Edits to a nanobody against an Actinomycetes carrier domain

The target is a carrier domain-containing protein from Actinomycetes, possibly a single domain of it: MDAHLSPNDLAALISRCTGVTVTGEQVTDSDRTFDDLGVDSLGLMGVLAELQRNHGMSRDVDMQPDQSPLELLNLVSGRA

The starting binder is a nanobody (VHH): ELQLVESGGGLVQAGGSLTVSCAASGFTLSGAVVGWSRQAPGKERELVAAILTEDWTYYADTVKGRFTISRDNAKNTLYLQMNSLKPEDTAMYYCAANVPDPNNPDGHYKTYWGQGTQVTVSG

Predicted complex (target, then binder):
Amino acid sequence: MDAHLSPNDLAALISRCTGVTVTGEQVTDSDRTFDDLGVDSLGLMGVLAELQRNHGMSRDVDMQPDQSPLELLNLVSGRA
Amino acid sequence: ELQLVESGGGLVQAGGSLTVSCAASGFTLSGAVVGWSRQAPGKERELVAAILTEDWTYYADTVKGRFTISRDNAKNTLYLQMNSLKPEDTAMYYCAANVPDPNNPDGHYKTYWGQGTQVTVSG
Repeated sequence: MDAHLSPNDLAALISRCTGVTVTGEQVTDSDRTFDDLGVDSLGLMGVLAELQRNHGMSRDVDMQPDQSPLELLNLVSGRA
Repeated sequence: ELQLVESGGGLVQAGGSLTVSCAASGFTLSGAVVGWSRQAPGKERELVAAILTEDWTYYADTVKGRFTISRDNAKNTLYLQMNSLKPEDTAMYYCAANVPDPNNPDGHYKTYWGQGTQVTVSG
């Protein structure tokens, strides 16, 4: 239920949902945005939908391409 | 194989309304994350609206309260109802879907785009 989502887990999920290869190291980089990674907006929505479905993320989360995967990891993990 | 075909664009007066449609073939919309993006000349493509789950929709701040995205699963068709149109809504509108990539059997997803339909708001 409350399984800890690792940076490598999120990277794999982003890679599957968007078709853009993303590494766990890139997820931990606070200066790296989804735009910087080349993740398109609809792909990002796919990541959010998957996280809501399978990792209990709230539908109140609003994530934009100019934000970072690290911000998303913290929101899903409750480390806000 | 996978195809998204937009229609319904045209010229409309400011303050008017228009609905654009997107017919999908080769996959079903009812499991996919789907949406509409737009691109005005010289600007970046902007996600306007998306259906993430049956109960979860996204709208850009610039269109909230004016645009409504919907999906008719029986017709496998995505719609964008646009009300209170402004000249700044003038753009090419693209239908998009994020679906399992049929060329990558290990479960990767890919975003597919339609050819676009032009919406021009004068006034």

The site spans target helix residues S15 to T18 and much of S41 to Q52, together with loop residues that include G19, D40 and R59. Initially, the binder's CDR3 meets target R16, C17, D40 and L42, while its CDR2 reaches from target M45 to R59. Binder V33 in CDR1 and L47 in the framework also rest against M45. Numbering is sequential along each chain and follows no antibody scheme. All structures and binding effects here are computed predictions, not measurements.

The first candidate changes Y to K at position 109 in CDR3 and ranks better than the start. Y109 lies against target R16 and C17, with a backbone hydrogen bond to R16. K109 gives up the R16 packing but adds a backbone bond to target G19, and binder H108 gains packing and a hydrogen bond with target S15. The slimmer side chain may let the backbones pair more closely. This becomes the incumbent, the best design so far and the basis for further edits.

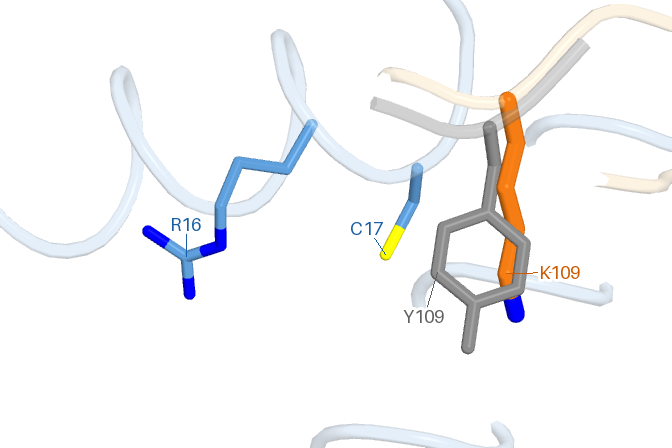
Y to K at position 109 is shown with the old side chain gray, the new one orange, and target R16 and C17 blue. These views use one predicted model apiece and draw its polar contacts as dashes; some don't hold up in repeat predictions, and the text doesn't count them.

Changing K to R at position 109 leaves the ranking about the same. Arginine keeps the backbone bonds and forms a salt bridge with target E50, but it also approaches the positive target R53, which may cancel the benefit. The incumbent keeps K109.

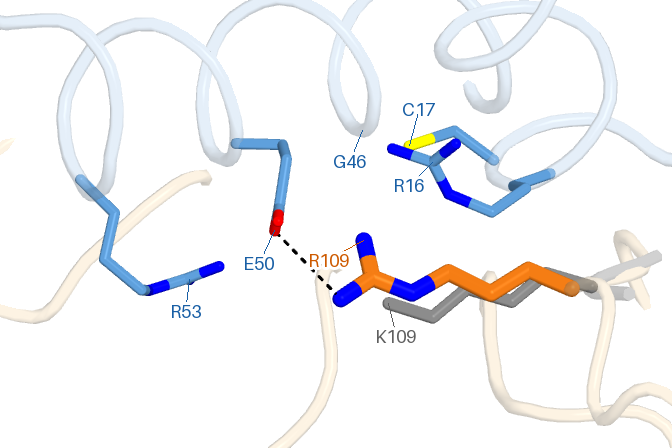
K to R at position 109 is shown with target R16, C17, E50 and R53.

Four edits together, L to I at position 52, N to L at 98, D to L at 106 and H to L at 108, are computed to be neutral and are not kept. In CDR2, I52 adds contact with target A49. In CDR3, L98 and L108 lose hydrogen bonds to the target backbone at C17 and S15 while picking up packing at G43 and G19. Position 106 has no stable target contact either way. The gains and losses may balance.

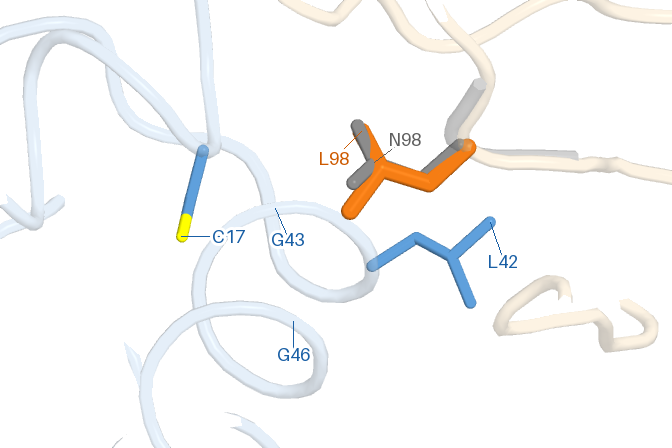
N to L at position 98 is shown with target C17, L42, G43 and G46.

With V to T at position 34 in CDR1, the candidate ranks level with the incumbent, which stays. The two similarly shaped residues only graze target L42, so the interface changes little.

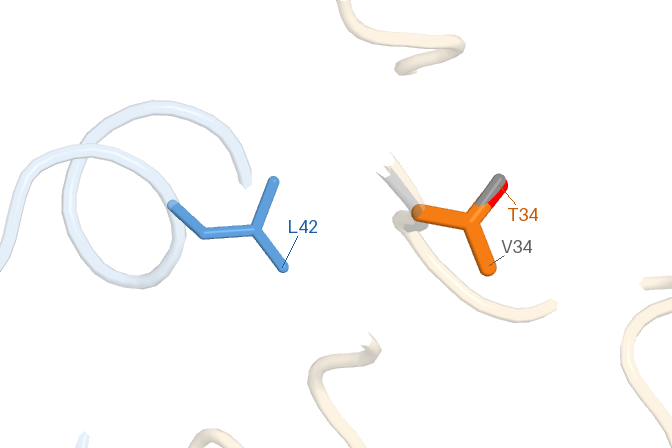
V to T at position 34 is shown with target L42.

Replacing T with H at position 111 in CDR3 is computed to be strongly unfavorable. T111 hydrogen-bonds to target D40 and fits against D40 and L42. The candidate cannot be placed reliably on the target, so its contacts are unknown, but a ring may be too large for the space threonine fills.

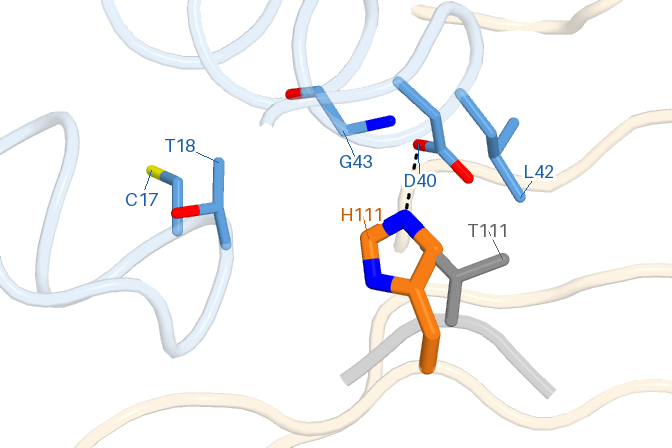
T to H at position 111 is shown with target C17, D40 and L42.

A candidate with K to Y at position 109 and T to Y at 111 ranks far worse. It also lacks a dependable binding geometry. Since the start accommodates Y109, the bulky ring replacing T111 beside target D40 is the likelier cause, although losing K109 probably adds to the cost.

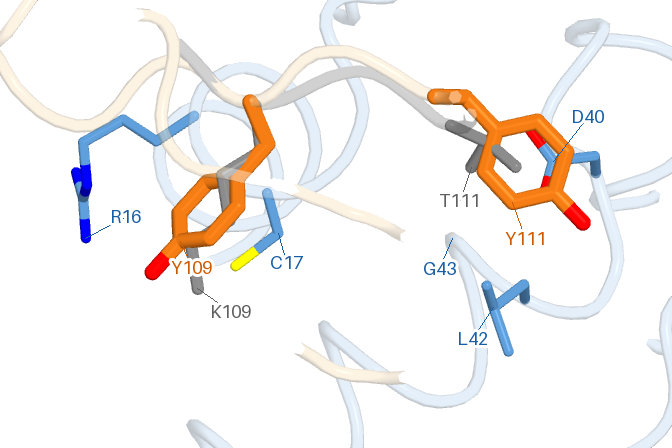
K to Y at position 109 and T to Y at 111 are overlaid on the earlier design's pose, with target R16, C17, D40 and L42.

Combining L to I at position 52, Y to R at 58, H to R at 108 and K to H at 109 gives what is expected to be a stronger binder. In CDR2, R58 trades tyrosine's contact with target M45 for a hydrogen bond to the target V61 backbone, and I52 reaches target A49. R108 hydrogen-bonds to target T21 instead of S15, while H109 preserves the backbone pairing. The long arginines may help by reaching polar partners at the edges of the site, but this comparison isolates no single edit. All four pass into the new incumbent.

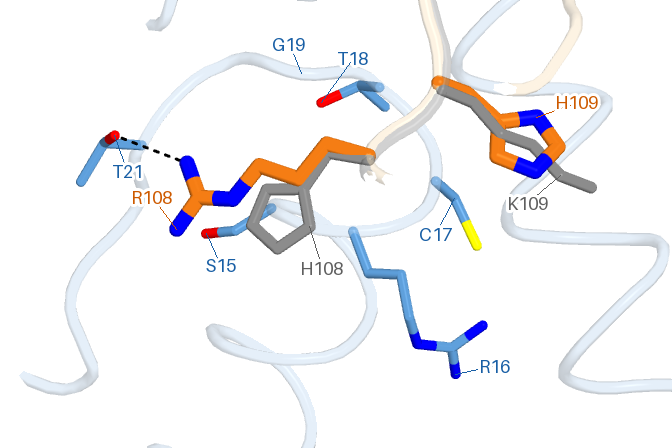
K to H at position 109 and H to R at 108 are shown with target S15, R16, G19 and T21.

The edits I to Y at position 52, D to Q at 55, W to E at 56 and R to A at 108 together rank worse. Y52 gains a hydrogen bond to target Q52, and E56 a salt bridge to target R59. However, tryptophan's cover of target L48 and Q52 disappears, as do binder D55's backbone bond and salt bridge to R59, and A108 cannot bond to target T21. These losses appear to outweigh the new polar contacts.

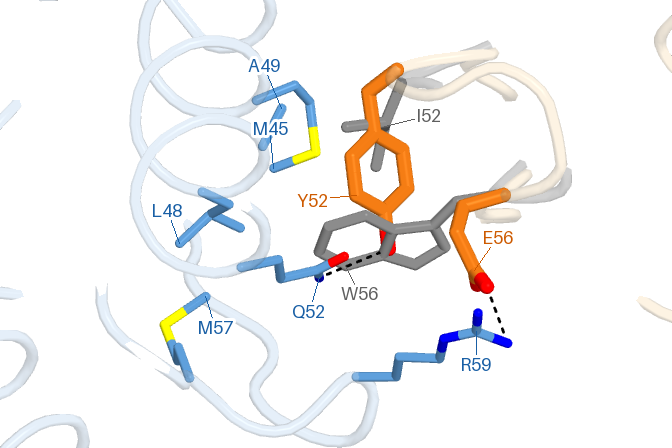
W to E at position 56 and I to Y at 52 are shown with target M45, L48, Q52 and R59.

Pairing T to S at position 53 with H to G at 109 is computed to be unfavorable. Position 53 in CDR2 only skims the target in either form, though nearby binder D55 loses its backbone bond to target R59. G109 retains the backbone pairing but no longer packs against target C17. That loss, or glycine's flexibility, may contribute, but the two edits cannot be separated.

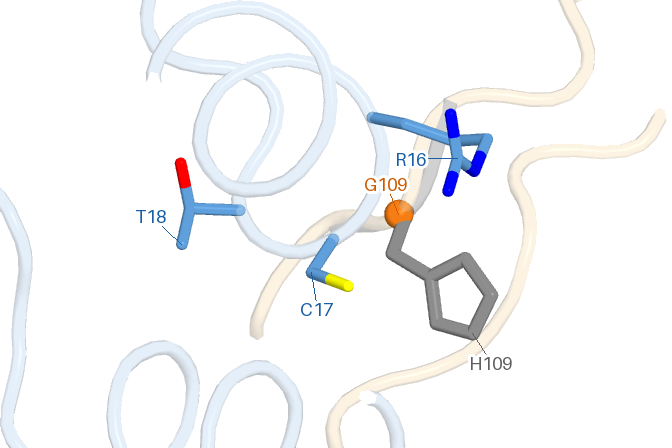
H to G at position 109 is shown with target R16, C17 and T18.

With W to R at position 56 and R to L at 108, the candidate is expected to be a weaker binder. R56 replaces aromatic packing with hydrogen bonds to target Q52, R59 and V61 and a salt bridge to target D62. Meanwhile binder R58 loses its own bond to V61, and L108 lacks the bond to target T21. Again, polar contacts seem a poor substitute for tryptophan's broad surface.

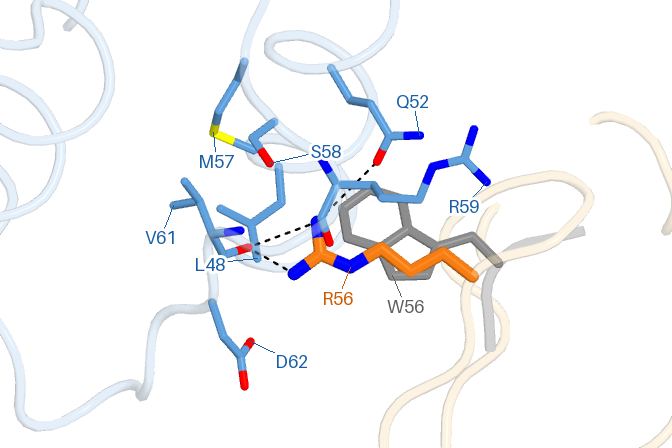
W to R at position 56 is shown with target L48, Q52, R59, V61 and D62.

On its own, R to H at position 108 makes little difference to the ranking. Histidine lies against target S15 and R16 without bonding to T21, which suggests that this bond is dispensable. The incumbent retains R108.

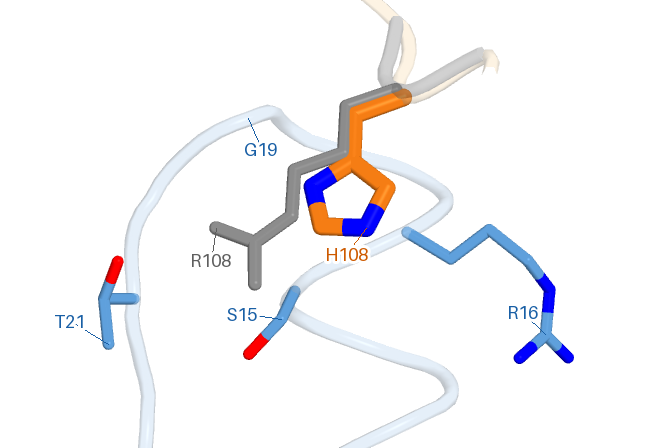
R to H at position 108 is shown with target S15, R16, G19 and T21.

A candidate carrying V to P at position 34, D to T at 55, N to D at 98 and R to W at 108 ranks far worse. No trustworthy complex emerges, so contacts cannot explain the result. Proline might distort the strand beside binder V33, and D98 might put a charge against the hydrophobic target L42.

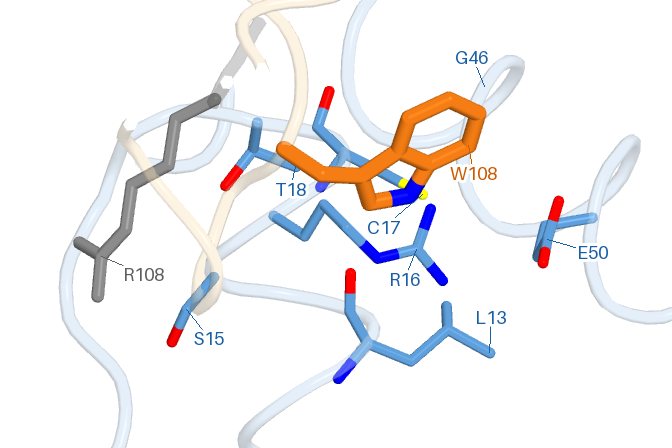
R to W at position 108 is overlaid on the earlier design's pose, with target S15, R16, C17 and E50.

Changing H to K at position 109 is computed to be neutral, and the incumbent stands. Both residues pair with the target backbone at R16 and G19 and pack against C17, consistent with the backbone fit mattering more than charge.

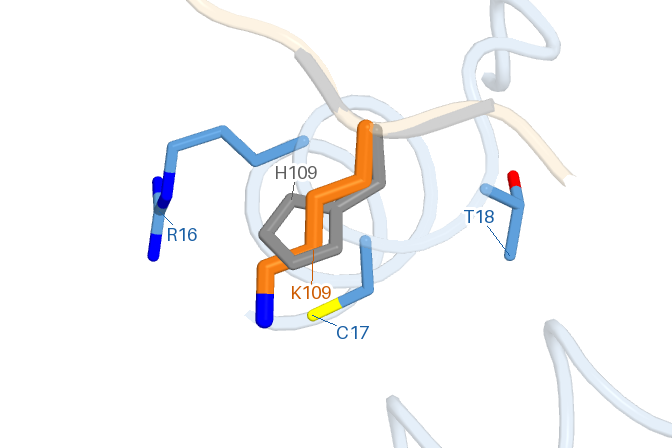
H to K at position 109 is shown with target R16, C17 and T18.

The edit G to D at position 107 in CDR3 ranks worse. Either residue only brushes target R16, but neighboring binder R108 shifts onto R16 and loses target S15 and T21. Because the T21 bond appears dispensable, a more plausible cause is that glycine permits a loop shape that aspartate disfavors.

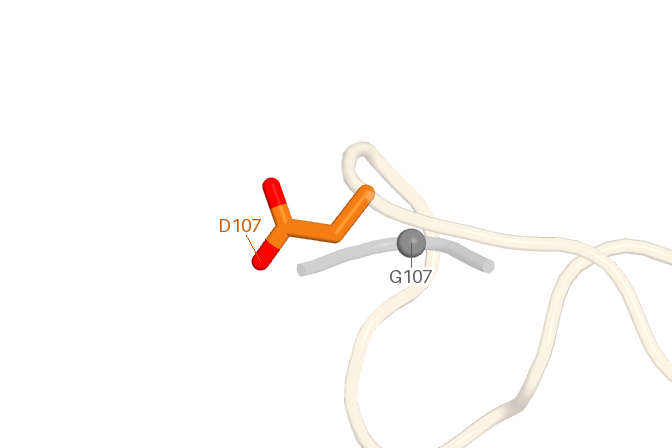
G to D at position 107 is shown, with no target residue near enough to draw.

Together, N to L at position 98 and D to L at 106 rank about the same as the incumbent and are not adopted. L98 stays against target L42 and exchanges the C17 hydrogen bond for contact with target G43, apparently an even trade. Position 106 still makes no lasting contact.

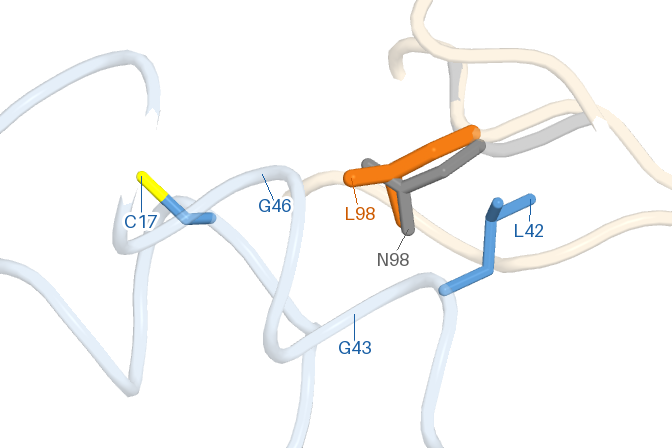
N to L at position 98 is shown with target C17, L42, G43 and G46.

Combining I to L at position 52 with H to K at 109 is computed to be favorable, and both edits are kept. L52 holds target M45 but leaves A49, binder V33 regains an earlier contact with target G46, and K109 makes the same contacts as histidine. Since the edit at 109 is neutral alone, the gain points to leucine, at least alongside K109. Its different branching may let the binder settle better against the target helix.

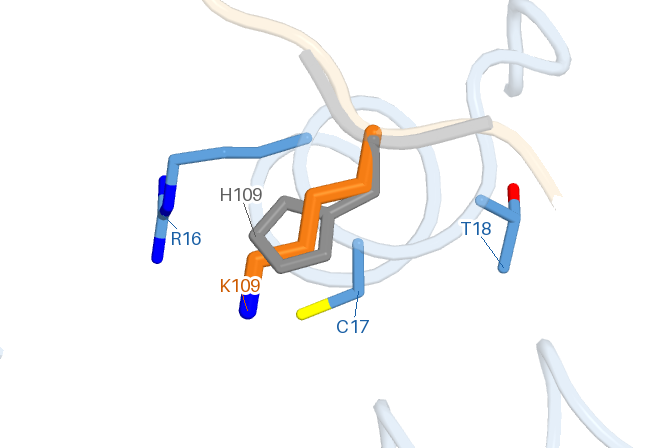
H to K at position 109 is shown with target R16, C17 and T18.

This candidate is the best design overall: ELQLVESGGGLVQAGGSLTVSCAASGFTLSGAVVGWSRQAPGKERELVAAILTEDWTRYADTVKGRFTISRDNAKNTLYLQMNSLKPEDTAMYYCAANVPDPNNPDGRKKTYWGQGTQVTVSG

It ranks far better than the start, and its interface is predicted with moderate confidence. The net edits are Y to R at position 58, H to R at 108 and Y to K at 109. In this model, binder R58 also forms a salt bridge with target D62.

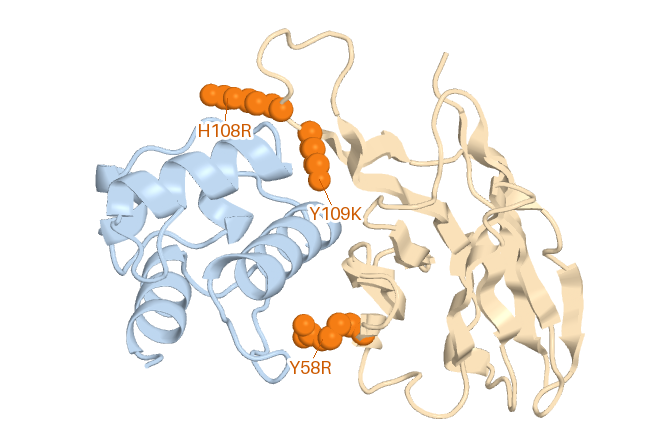
The whole final complex is shown with the target pale blue, the binder pale orange, and side chains that differ from the start as orange spheres.

Against this target, the predictions favor a hydrophobic center with polar contacts around it. Binder V33, L47 and L52 cover the helix around target M45, and the large aromatic W56 covers target L48, Q52 and R59. An acidic D55 and a basic R58 on the binder complement target R59 and D62, although the evidence for positions 55, 56 and 58 comes from combined edits. In CDR3, the favored pattern is a small hydroxyl-bearing T111 beside target D40, glycine at 107, and lysine at 109, where arginine and histidine also support backbone pairing with target R16 and G19. Position 108 accepts arginine or histidine, and 98 accepts asparagine or leucine. The predictions argue against rings at 111, tyrosine at 109 and aspartate at 107, and less certainly against glycine at 109 or a charged replacement for W56.